The target is a fungal mitochondrial monothiol glutaredoxin-5, a member of a family involved in iron-sulfur cluster transfer. The site combines a loop bearing Trp95, Pro96 and Thr97, a strand bearing Phe107, and helices that supply Phe58, Ile113 and the acidic Asp112 and Glu130.

Target sequence: MSRIFNLTKHAALRTGPFVRLQSRWLSDATKAAIEKEIKGNDVCVFMKGTPDEPMCGFSRATVTILTVQGVRNFKGVNVLEDPDLRSGIKEYSQWPTIPQVYVKGEFVGGCDIMLNMHKSGELESLLVKEGLIEPMTEASAADESTTGDKKGSS

The binder is a 122-residue nanobody with the starting sequence: QVQLQESGGGLVQAGGSLRLSCAASGTIRNADIAGWYRQAPGKERELVAGIFSTGLTEYADSVKGRFTISRDNAKNTVYLQMNSLKPEDTAVYYCAVYFISRGRPVTVYNYWGQGTQVTVSS

Residues are numbered sequentially along each chain, without an antibody numbering scheme. All structures and binding effects described here are computed, not measured. Each design is built on and compared with the current lead, initially the starting nanobody, and edits always refer to binder residues.

The first design carries Asp32Glu, and predicted affinity for the target is maintained. Asp32, in CDR1, touches the target's Trp95 and Ile113 and lies near the like charge of its Asp112. The longer glutamate keeps Trp95, loses Ile113 and leaves the charge pairing unchanged. The edit is not retained.

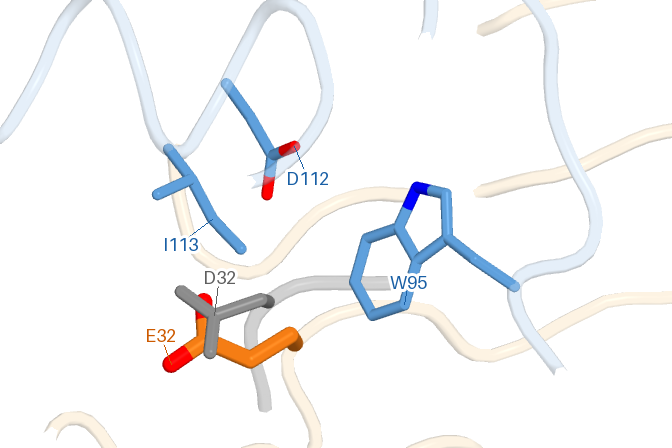
Asp32Glu beside target Trp95, Asp112 and Ile113, with the old side chain in gray, the new one in orange and target residues in blue. Only one of the repeated predictions is pictured each time, with dashes for its possible hydrogen bonds; the text goes by what most predictions agree on, which may be fewer bonds.

With Phe52Gln in place, predicted binding falls. The CDR2 phenylalanine rests against the target's Phe58, Thr97 and Asp112, whereas the variant cannot be placed reliably on the target. A flexible amide probably substitutes poorly for the ring's broad nonpolar face, and Phe52 stays.

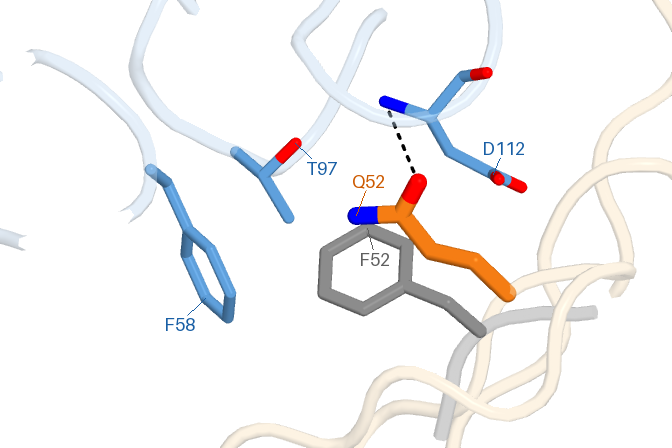
Phe52Gln with target Phe58, Thr97 and Asp112.

The predicted affinity of the Asp32Arg + Thr54Lys + Tyr98Leu + Ile100Leu variant comes out behind the current lead. The first two edits put positive charges at positions near the target's Asp112, and the others reshape CDR3 side chains that meet its Trp95. Whatever the charges might offer, no dependable binding geometry emerges. The loss cannot be assigned to any one edit, and all are dropped.

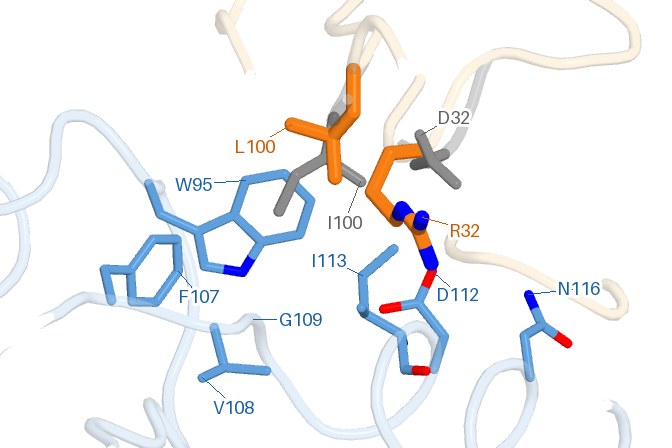
Ile100Leu and Asp32Arg, laid onto the current lead's pose, near target Trp95, Phe107, Asp112 and Ile113.

Glu58Ile is likely a large improvement. The CDR2 glutamate touches the target's Phe58, and isoleucine reaches both that ring and Thr97. The binder also shifts, taking its Phe52 out of contact with target Phe58. The branched nonpolar side chain may suit this patch, although its effect cannot be separated from the repositioning. This design becomes the current lead.

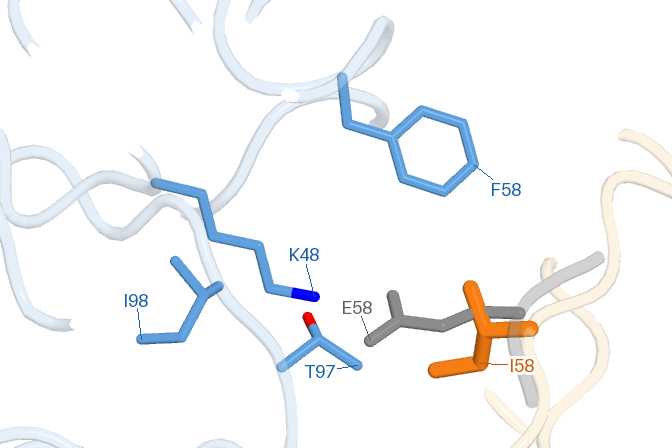
Glu58Ile with target Lys48, Phe58, Thr97 and Ile98.

The binder with Ile100Val is predicted to bind far more weakly than the current lead. Ile100, in CDR3, lies against the target's Trp95 and Ile113. Valine is just one carbon smaller, yet the variant has no well-defined position on the target. This particular arrangement may need the extra reach, and the edit is set aside.

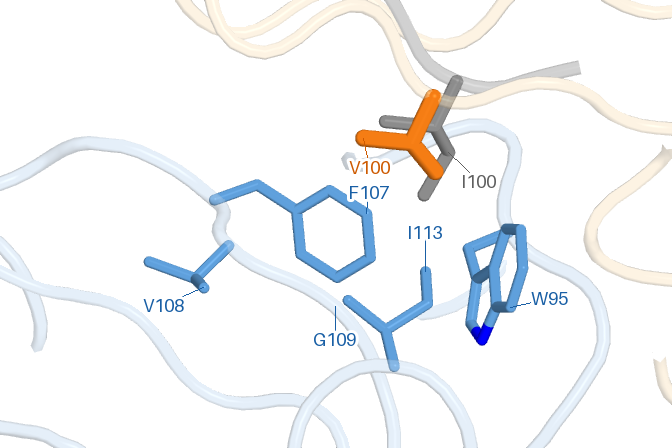
Ile100Val with target Trp95, Phe107 and Ile113.

With Arg104Val in place, the target is predicted to be engaged far worse than by the current lead. The CDR3 arginine forms a salt bridge with the target's Glu130, which a short, uncharged valine cannot reproduce. The modelled complex becomes uncertain, suggesting that the arginine helps anchor the loop. Arg104 is kept.

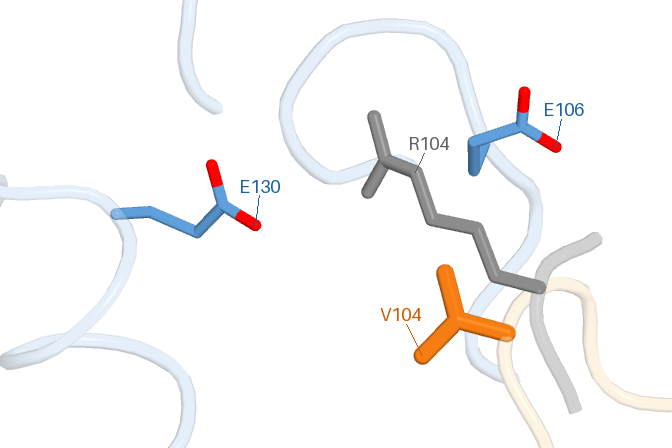
Arg104Val with target Glu106 and Glu130.

The next design carries Ile33Leu + Thr54Ser + Ile58Asp + Tyr98His, and predicted affinity improves. Leu33 preserves the CDR1 contacts with the target's Trp95 and Pro96, and Ser54 preserves the hydrogen bond to its Asp112. Asp58 still touches target Phe58 but gives up Thr97, while His98 meets both Trp95 and Pro96 where tyrosine met only Pro96.

The binder shifts again: its Phe52 regains target Phe58, its Ser53 gains a hydrogen bond to Asp112, and its Asn110 loses one to Gln94. No single edit can take the credit, but position 58 evidently need not be nonpolar in this setting. All four edits pass into the current lead.

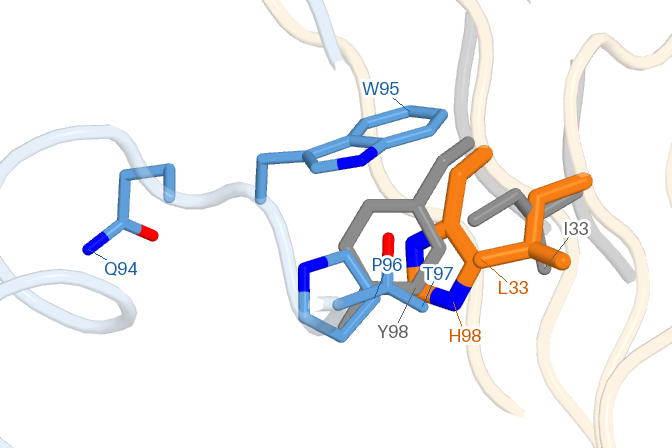
Ile33Leu and Tyr98His with target Gln94, Trp95, Pro96 and Thr97.

With Arg102Val in place, predicted binding falls. This CDR3 arginine pairs with the target's Glu122, whereas valine makes no lasting contact. Losing both reach and charge probably accounts for the decline, and the edit is discarded.

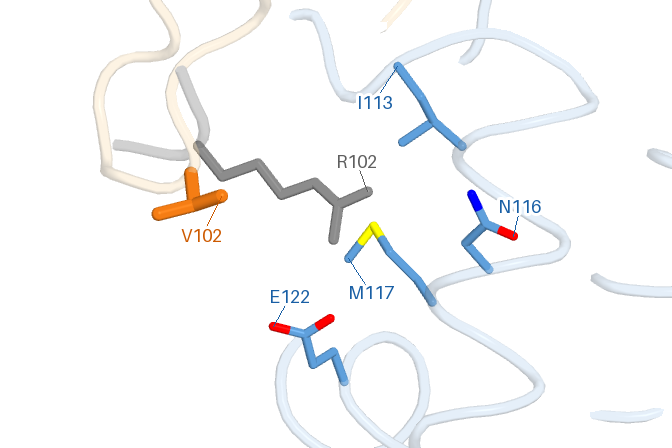
Arg102Val with target Ile113, Asn116, Met117 and Glu122.

The predicted affinity of the Ser101Thr variant comes out ahead of the current lead. Neither serine nor threonine touches the target consistently. The difference appears at the binder's Arg104, which gains a hydrogen bond to the backbone of target Val103 and recovers the salt bridge with Glu130. The branched threonine may act indirectly by favoring a suitable CDR3 shape. The edit is carried forward.

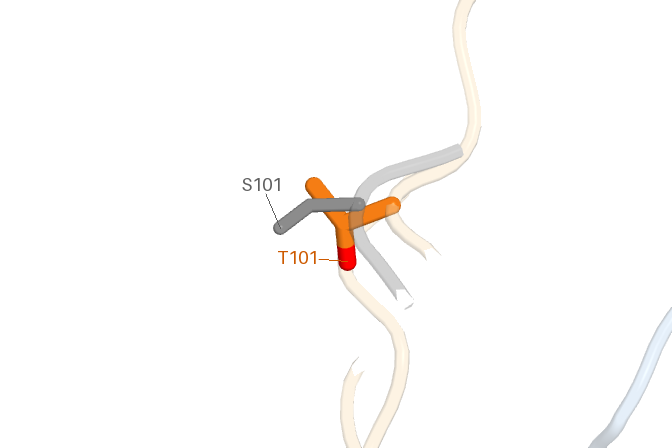
Ser101Thr, with no target residue close enough to be drawn.

Leu56Ala is likely a wash. Both side chains at this CDR2 position touch the target's Phe58, so the outer part of the leucine appears to add little. The current lead keeps Leu56.

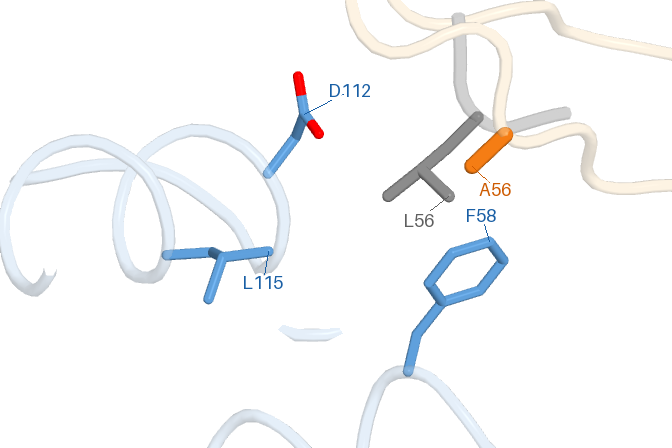
Leu56Ala with target Phe58, Asp112 and Leu115.

The binder with Ile100Val, now made on the updated background, is predicted to bind more strongly than the current lead. Valine retains the isoleucine's contacts with the target's Trp95, Phe107 and Ile113. Elsewhere, binder Asp32 gains contact with Ile113, and binder Ser53 adds hydrogen bonds to Asn116 and, through backbone, to Asp112, while the bridge from Arg102 to target Glu122 is lost.

The smaller side chain may let the neighboring loops settle more favorably. Since the same edit was strongly unfavorable earlier, the preferred size appears to depend on the surrounding residues. Val100 joins the current lead.

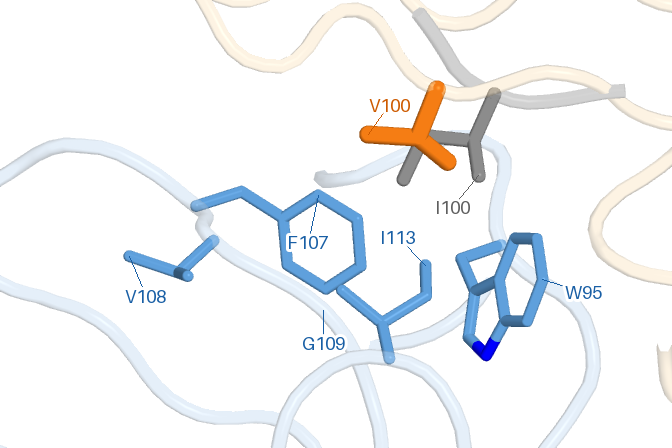
Ile100Val on the updated background, with target Trp95, Phe107 and Ile113.

With Val106Thr in place, the target is predicted to be engaged about as well as by the current lead. Both CDR3 residues touch the target's Phe107 and form a backbone hydrogen bond with its Glu106. The similarly shaped threonine adds a hydrogen bond to the Phe107 backbone but loses the packing against Glu106. These changes may offset each other, and Val106 stays.

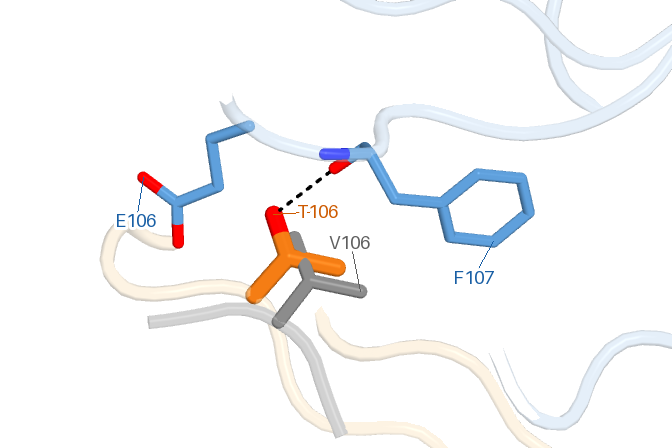
Val106Thr with target Glu106 and Phe107.

Another design revisits Arg104Val, and predicted affinity worsens sharply. The arginine now bridges to the target's Glu106 and Glu130, hydrogen-bonds to the Val103 backbone and lies against Leu126. Valine keeps none of this. The loss also spreads: binder Val100 leaves target Phe107, and binder Ser54 and Val106 lose their backbone hydrogen bonds to target Asp112 and Glu106, respectively. Arg104 thus appears to support the wider interface and is again kept.

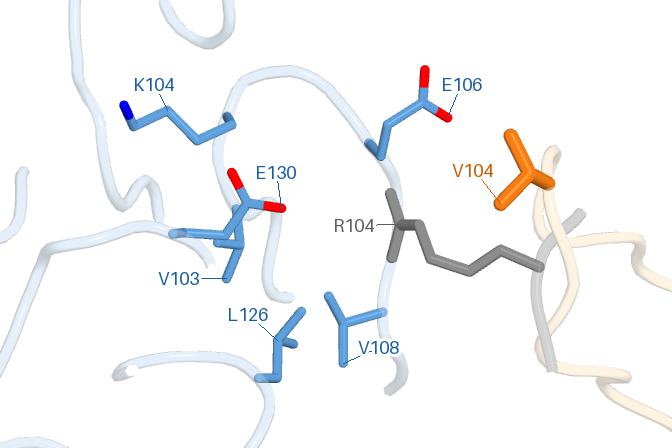
Arg104Val with target Val103, Glu106, Leu126 and Glu130.

With Arg102Ile in place, predicted binding falls steeply. In the current lead, Arg102 rests against the target's Ile113 and Met117 without a salt bridge. Isoleucine might seem suited to such nonpolar neighbors, but the variant cannot be positioned with confidence. Together with the valine result, this suggests a need for arginine's length or flexibility over a short branched chain. The edit is dropped.

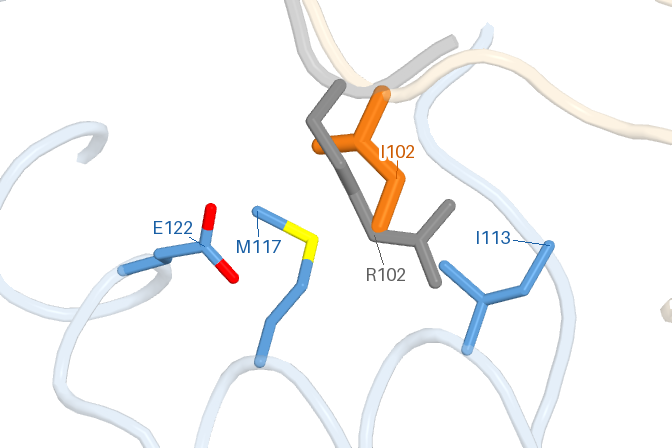
Arg102Ile with target Ile113, Met117 and Glu122.

The predicted affinity of the Phe52Leu + Ser53Ile + Asp58Gln + Arg104Lys variant comes out far behind the current lead. The edits remove the ring lying against the target's Thr97 and Asp112, delete the hydroxyl beside its Asp112 and Asn116, and alter a contact with its Phe58. Lysine preserves the charge at binder position 104 but lacks arginine's broad hydrogen-bonding group. No reliable complex results, the individual contributions remain unresolved, and none of the edits is kept.

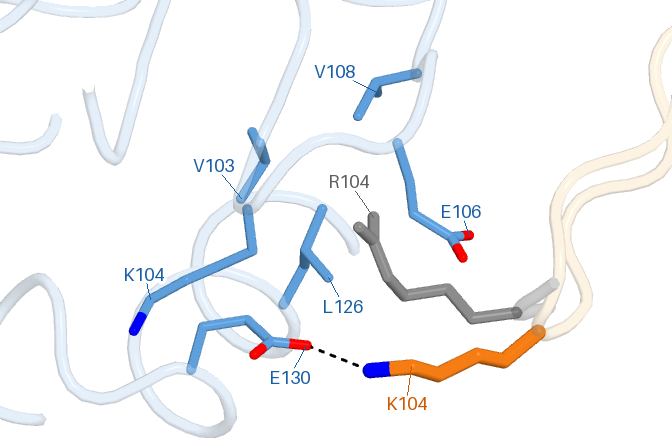
Arg104Lys with target Val103, Glu106, Leu126 and Glu130.

Asn110Gly is likely neutral. The CDR3 asparagine hydrogen-bonds to the backbone of the target's Gln94, whereas glycine has no persistent contact. The binder's framework residue Leu47 gains contact with target Pro96, which may compensate, or the hydrogen bond may simply matter little. The current lead is unchanged.

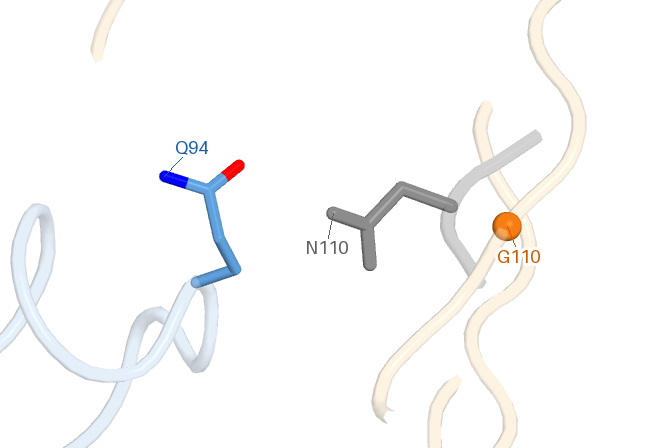
Asn110Gly with target Gln94.

The best design overall is the one produced by the second Ile100Val edit. Relative to the start it carries Ile33Leu + Thr54Ser + Glu58Asp + Tyr98His + Ile100Val + Ser101Thr. It is predicted to bind far better than the starting nanobody, with a confidently modelled interface.

Final sequence: QVQLQESGGGLVQAGGSLRLSCAASGTIRNADLAGWYRQAPGKERELVAGIFSSGLTDYADSVKGRFTISRDNAKNTVYLQMNSLKPEDTAVYYCAVHFVTRGRPVTVYNYWGQGTQVTVSS

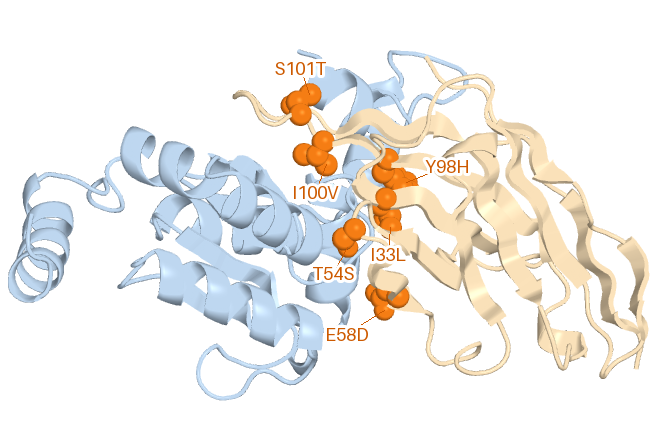
The final complex, with the target in pale blue, the binder in pale orange and side chains that differ from the start as orange spheres.

Against this target, the predictions favor a binder that covers the nonpolar surface of Trp95, Pro96, Phe107 and Ile113 and makes polar contacts around it. The binder's Leu33, Tyr37, His98, Val100, Val106 and Val108 supply that cover, with position 100 calling for a branched nonpolar side chain sized to its surroundings. In CDR2, the favored arrangement is an aromatic ring at position 52 and small hydroxyl residues at 53 and 54 facing target Asp112, although the serines are not tested individually. In CDR3, the predictions favor arginine at 104 to reach target Glu106 and Glu130, arginine at 102 beside target Ile113 and Met117, and threonine over serine at 101.

Binder positions 32, 56, 106 and 110 tolerate the edits tried, and both isoleucine and aspartate at 58 occur in improved designs. The changes to avoid, on these predictions, are short branched replacements for Arg102 or Arg104 and a polar amide in place of Phe52.